Researcher: The target is a phage XkdN-like protein from Bacillota, possibly one domain of it, and the binder is a 66-residue minibinder.

Target sequence: MSKKTKATLAEIIARKKQGEMDKLSVKYYDSEVLGTSIEVRKIPLKKFMSLVEDMEDEGDAVEGLDSMNKLIFEVCPMFREDTKEAMEIYGVKEPTDLPSAILEEQMNEMKDIVEIANTFYGLDKIEADIKKG

Starting binder: SHEKLVEQLREELKKLGASEEEIEEAVRKFLEEVKKVKNPFLAFVQYLYIYFTIVKEVREELEARQ

The two are predicted to dock like this:
Amino acid sequence: MSKKTKATLAEIIARKKQGEMDKLSVKYYDSEVLGTSIEVRKIPLKKFMSLVEDMEDEGDAVEGLDSMNKLIFEVCPMFREDTKEAMEIYGVKEPTDLPSAILEEQMNEMKDIVEIANTFYGLDKIEADIKKG
Amino acid sequence: SHEKLVEQLREELKKLGASEEEIEEAVRKFLEEVKKVKNPFLAFVQYLYIYFTIVKEVREELEARQ
């Protein structure tokens, strides 16, 4: 039987392994605060959902902000570069506090970044329909 | 859930020196905006956005008055 008429499960699995490790999806957020584009990278869905769930589990503003910072730190490589120097300049004790500090606590931009990160999973189409409702 | 955020909103605004009337108006605004949130998956992200936006607005209003 010819594999060329239909993809086999083995072939699909091989493509997934290669794509999973090879090309991360990338999108860009145009930050007004920074006057530059911020790279947002796709992370594994389970990791993304775990970070979102951690945010909800706390249910309070301070821990929720901390969890949002951790999520942004994970999906935006820019905030993981030169962290020791950045921490000193921005006066933060943890590198995961850098996103809100660098973005000058502009929650609209932090929210927008999380929403972009969410679009990698096809969930934004459902969100848009619900939001309009 | 957002009930804890309402409690924290009251406490934070009290620390900022807002009057009882200003605090209750901010709480009404928070609850009104939360009703507009329809996406259950990222609902808490939207709640945090609303919370910190209101805190920032009240802080700026208080600073502008004095």

What is the site like?

Modeller: It is mostly helical, with hydrophobic residues such as M55, A61, L65 and M107, the charged K111 and E115, and an acidic loop carrying D60. All structures and outcomes here are computed predictions, and real binding may differ.

Researcher: What does N39S/L48A do? The binder's loop residue N39 hydrogen-bonds to target E127, and L48, in its third helix, rests against target M55, A61, G64 and M68.

Modeller: Predicted affinity decreases sharply, and no reliable pose emerges. Alanine probably leaves a hydrophobic gap, though the N39 swap may contribute.

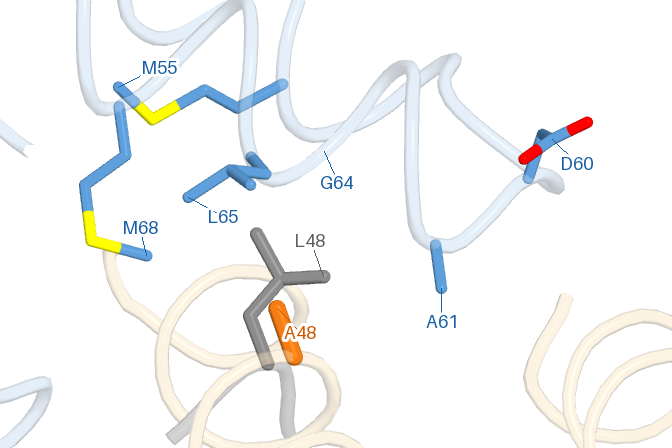
L48A beside target M55, A61, G64 and M68, with the old side chain gray, the new one orange and target residues blue. The close-ups each come from a single predicted structure, whose polar contacts are dashed; the discussion ignores those that don't recur across predictions.

Researcher: And L5K/Q8Y/Q46R? First-helix L5 and Q8 touch target D60 and A61, with Q8 hydrogen-bonding to A61's backbone. Third-helix Q46 hydrogen-bonds to target E115.

Modeller: Predicted binding is far weaker, leaving the binder's placement uncertain. Tyrosine may be unable to reproduce glutamine's backbone bond, but any of these swaps could be responsible.

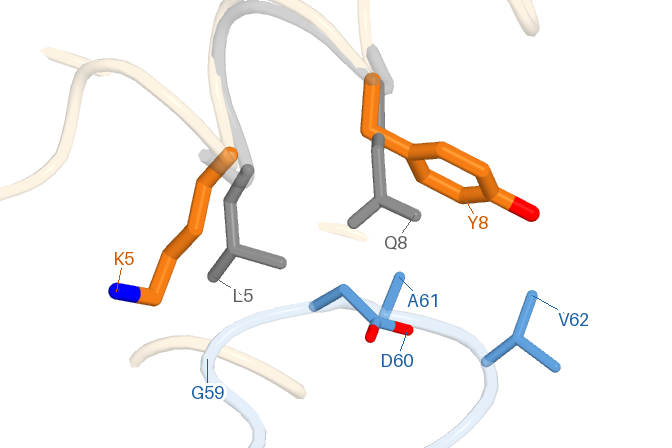
Q8Y and L5K, overlaid on the earlier pose, near target D60 and A61.

Researcher: What about K4R/Y49V? Binder K4 lies against target G59 and D60, and Y49 against target M107, N108 and K111.

Modeller: Predicted affinity increases, making this mutant the template, the design that further swaps build on. R4 gains a salt bridge to D60, while V49 still touches M107 and K111. The charge pairing plausibly helps, even though Q46's bond to E115 disappears.

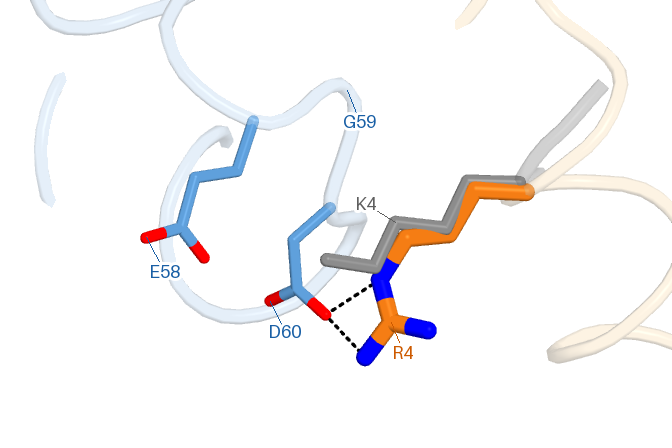
K4R beside target E58, G59 and D60.

Researcher: How does V45Q/Y51W fare? In the third helix, V45 contacts target M55 and K111, and Y51 contacts target A61.

Modeller: Predicted binding is reduced, with no dependable pose. A polar amide may sit poorly against methionine, or tryptophan may be too bulky.

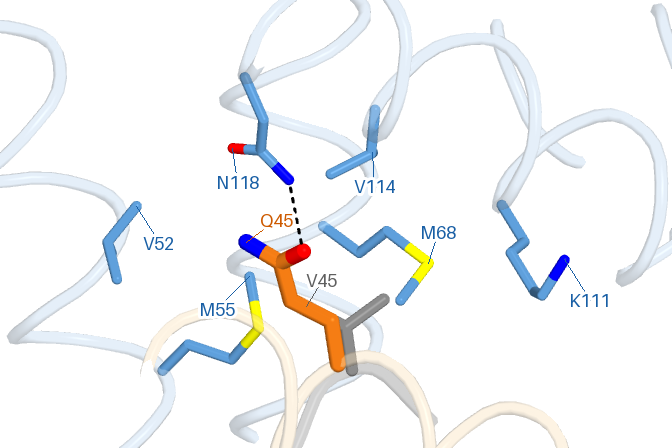
V45Q among target M55, M68, K111 and V114.

Researcher: Take F41Y/F52Y. The binder's loop residue F41 touches target F48, N118 and L123; its third-helix F52 touches target A61, L65 and M107.

Modeller: Predicted binding is stronger, so both swaps carry forward. Y52 keeps the ring's contacts and adds a hydrogen bond to A61's backbone, a likely source of the gain. Y41 trades target F48 for E127.

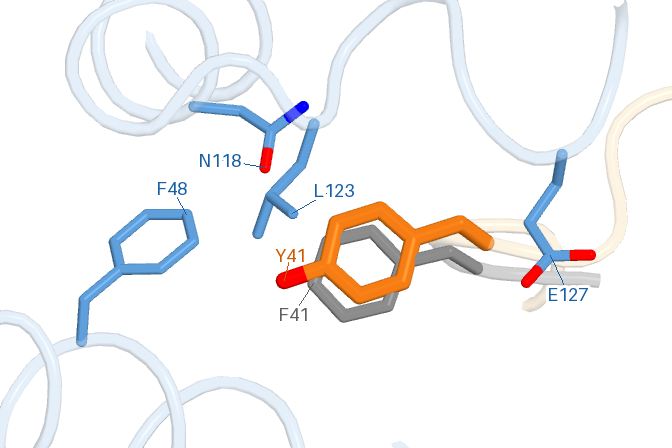
F41Y with target F48, N118, L123 and E127.

Researcher: What happens with L5Y/Y51G? Both old binder residues lean on target A61.

Modeller: There is a large decrease in predicted affinity, and the pose becomes unreliable. Glycine removes a side chain and tends to destabilize helices, while tyrosine may crowd position 5.

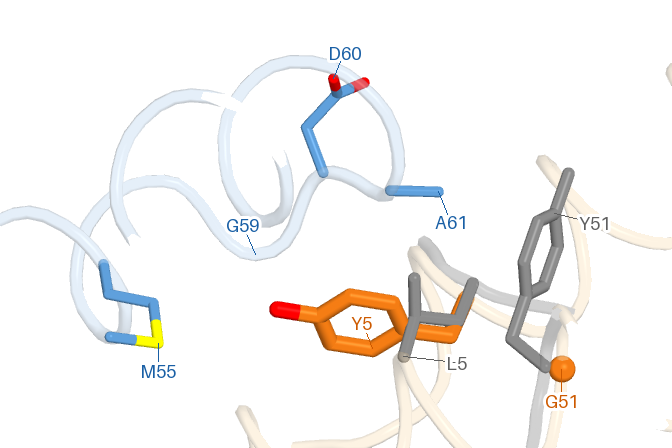
L5Y and Y51G, overlaid on the template's pose, near target D60 and A61.

Researcher: And A43V/L48R? Binder A43 only grazes target E56, while L48 sits against target M55, A61, G64 and M68.

Modeller: Predicted binding is greatly reduced, without a trustworthy pose. Burying arginine's charge in that hydrophobic patch is the likelier problem.

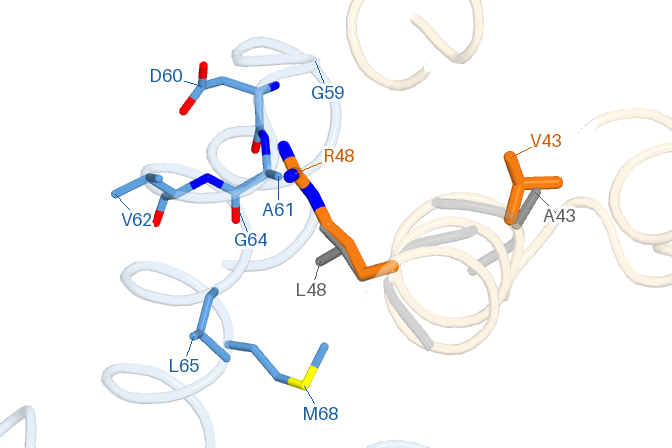
L48R and A43V, overlaid on the template's pose, near target A61, G64 and M68.

Researcher: What of L5M/Q46D? Binder L5 touches target A61, and Q46 now just brushes target K111.

Modeller: Predicted binding is improved, and this becomes the template. D46 forms a salt bridge with K111, while M5 simply preserves the A61 contact, so the new charge pair probably explains more.

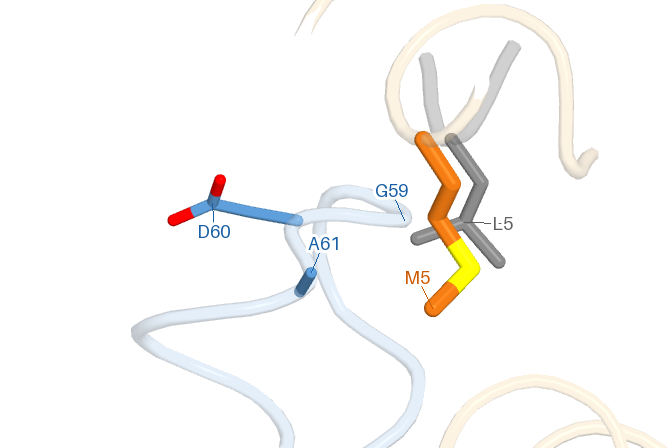
L5M beside target G59, D60 and A61.

Researcher: Consider Q8M/L48M. Binder Q8 hydrogen-bonds to target D60 and A61's backbone; L48 contacts target M55, A61, G64 and M68.

Modeller: Predicted affinity decreases steeply. M8 touches target D60, A61 and V62 but loses the hydrogen bonds. M48 reaches target L65 while leaving M55 and A61. Hydrophobic contact alone apparently cannot replace the original fit.

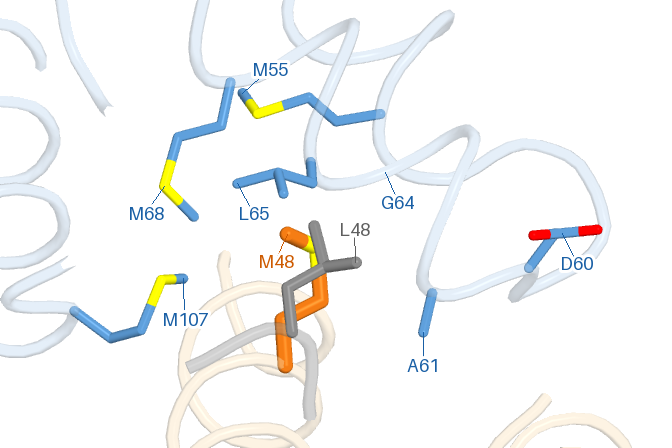
L48M among target M55, A61, G64, L65 and M68.

Researcher: What about Y41F/T53N/K56R? Binder Y41 now only skims target E56. In the third helix, T53 grazes target M107 and K56 touches target E105.

Modeller: Predicted binding is essentially unchanged, so the template stays. F41 meets target F48 and L123, N53 hydrogen-bonds to N108, and R56 to E105's backbone. The contacts do not explain why no gain follows.

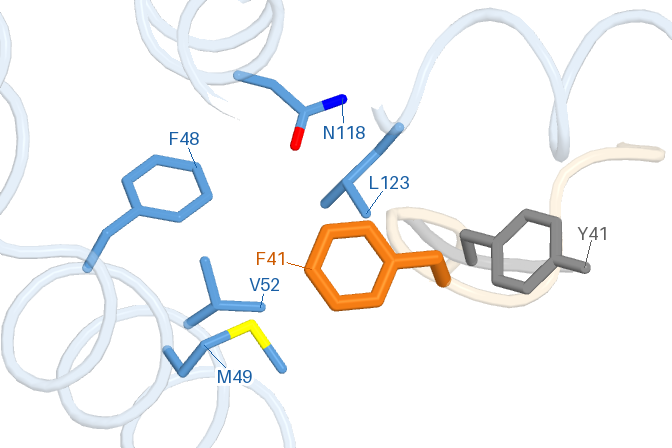
Y41F near target F48, V52 and L123.

Researcher: And Q8F/L48F? Binder Q8 bonds to target D60 and A61, and L48 occupies the patch between target M55 and M68.

Modeller: This mutant's predicted binding is much weaker, with no credible pose. Phenylalanine lacks glutamine's hydrogen-bonding groups, and its rigid ring may not fit leucine's space.

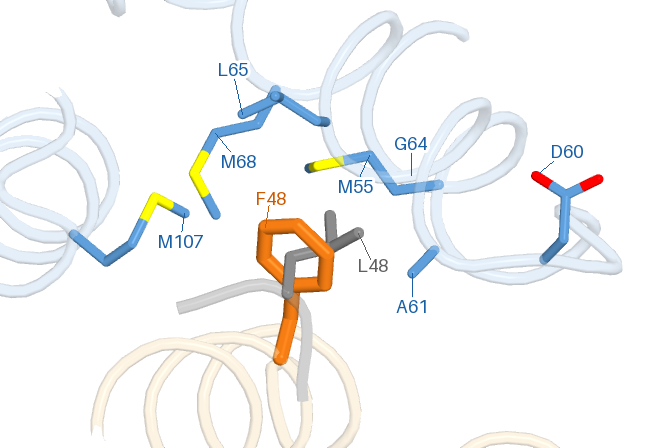
L48F among target M55, A61, G64 and M68.

Researcher: How about D46T/R59Q? Binder D46 forms a salt bridge with target K111, and third-helix R59 with target E104.

Modeller: Predicted affinity decreases substantially. T46 still touches K111, but Q59 has no lasting target contact. Losing the salt bridges probably outweighs the binder loop's new contacts with target M49 and I126.

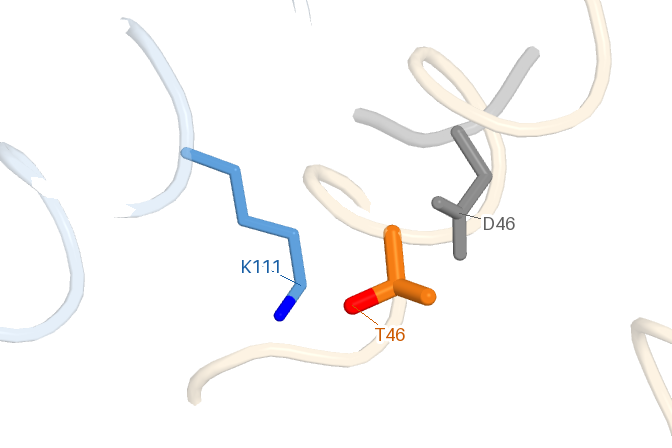
D46T beside target K111.

Researcher: What does M5L/Y41Q/K56R give? Binder M5 touches target A61, Y41 skims target E56, and K56 lies against target E105.

Modeller: Predicted affinity increases, and all three swaps enter the template. L5 retains A61, Q41 hydrogen-bonds to target N118, R56 bonds to E104's backbone, and binder V45 reaches target V114. K56R also appeared in the mutant with unchanged predicted binding, so Q41 may matter more, though it is not isolated.

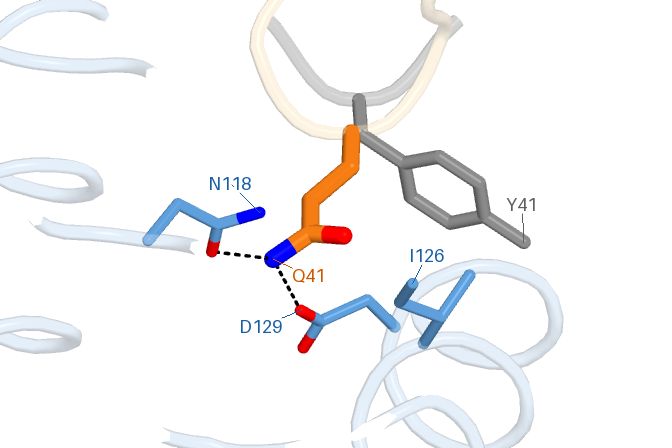
Y41Q with target N118, I126 and D129.

Researcher: Take R4T/Y52L. Binder R4 pairs with target D60, while Y52 bonds to target A61's backbone and contacts L65 and M107.

Modeller: Predicted binding is far weaker. T4 stays near D60 without the salt bridge, and L52 keeps L65 and M107 but loses A61. Binder Q8's bond to D60 also goes, suggesting that the grip on this region loosens.

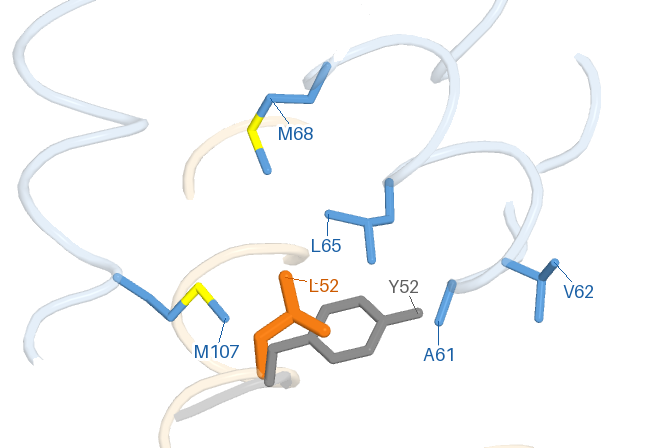
Y52L near target A61, L65 and M107.

Researcher: And R4Q/Q41K/Y52F? Binder R4 forms the D60 salt bridge, Q41 bonds to target N118, and Y52 to A61's backbone.

Modeller: Predicted binding is reduced. Q4 and K41 make only glancing contact, while F52 keeps tyrosine's packing without its hydrogen bond. Each swap removes a polar interaction, so the cost may be shared.

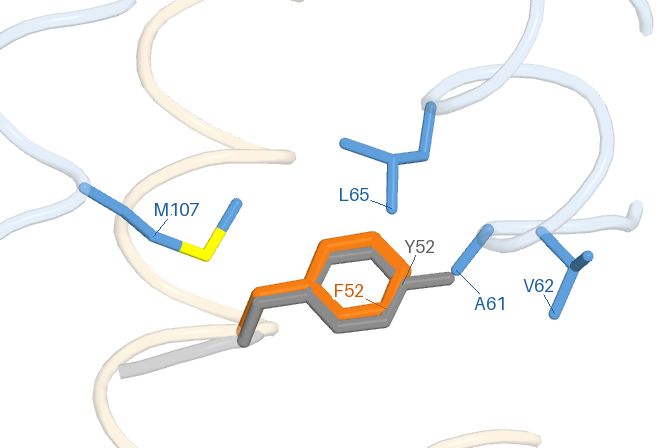
Y52F near target A61, L65 and M107.

Researcher: What about Q41F/V49Y? Binder Q41 bonds to target N118, and V49 touches target M107 and K111.

Modeller: Restoring these starting residues decreases predicted affinity. F41 meets target F48, M49 and V52, and Y49 regains N108. However, the N118 bond, R4's salt bridge and D46's packing against K111 disappear, so the rings may shift the binder unfavorably.

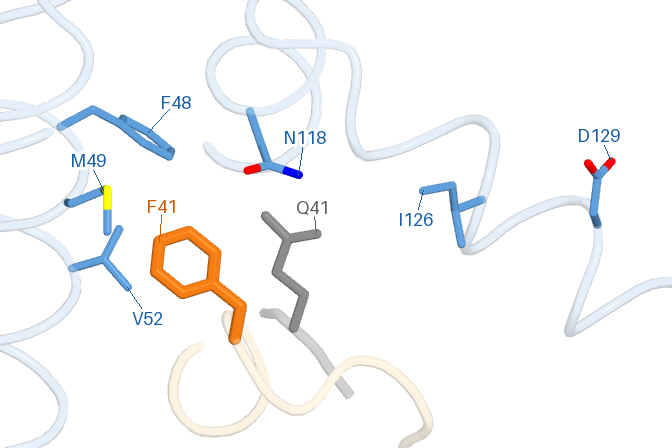
Q41F near target F48, M49, V52 and N118.

Researcher: How does Q8R/V49I do? Binder Q8 bonds to target D60 and A61, while V49 rests on target M107 and K111.

Modeller: Predicted binding is much reduced. I49 adds target M68. R8 forms a salt bridge with D60 but loses A61, and R4 loses its own bridge. The arginines may compete for the same aspartate.

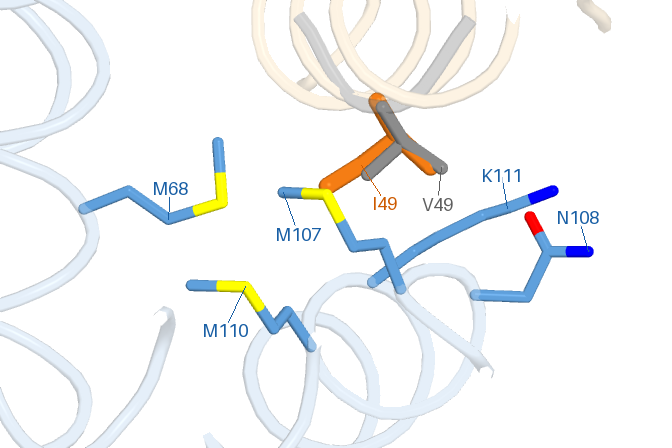
V49I among target M68, M107 and K111.

Researcher: And L42Q/D46W? The binder's loop residue L42 contacts target V52, V114, E115 and N118. D46 pairs with target K111 but sits near the like-charged E115.

Modeller: Predicted affinity decreases greatly. Q42 bonds to N118 but leaves V114 and E115, W46 touches K111 without a salt bridge, and binder R56 loses its backbone bond. Removing the charge repulsion seemingly cannot repay those losses.

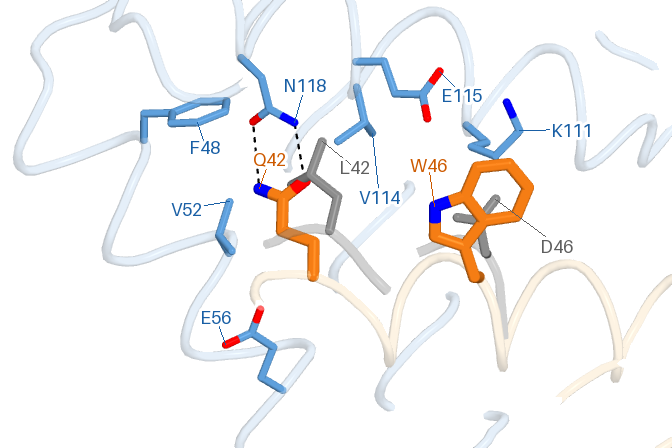
L42Q and D46W near target V52, K111, V114, E115 and N118.

Researcher: Which design comes out best?

Modeller: The template carrying K4R/F41Q/Q46D/Y49V/F52Y/K56R. Its predicted binding is far stronger than the starting binder's, and its interface is confidently modelled.

Best binder: SHERLVEQLREELKKLGASEEEIEEAVRKFLEEVKKVKNPQLAFVDYLVIYYTIVREVREELEARQ

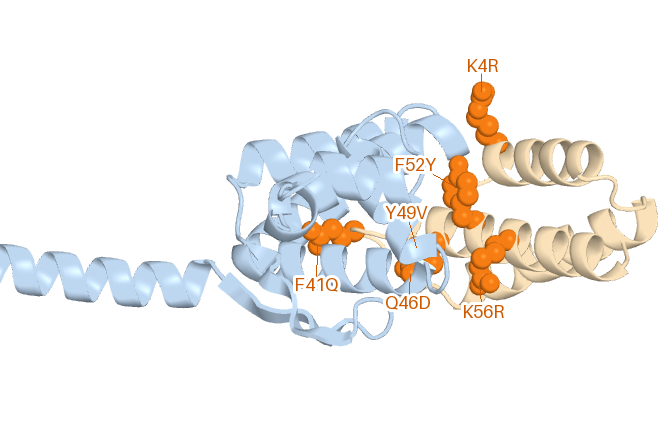
The final complex, with the target pale blue, the binder pale orange and side chains differing from the start as orange spheres.

Researcher: What does this target want from a binder?

Modeller: The predictions favor a closely fitting hydrophobic center: binder L48 against target M55, A61, G64 and M68, supported by L42, F44, V45, V49 and Y51. Around it, they favor binder R4 pairing with target D60, D46 pairing with K111, and Q8 and Y52 bonding to A61's backbone. Binder Q41 and R56 add hydrogen bonds to target N118 and E104.

They argue against changing leucine's shape or adding charge at binder position 48, replacing Q8, dropping Y52's hydroxyl, or trading salt bridges for packing alone. Because swaps always come together, these individual preferences remain inferences.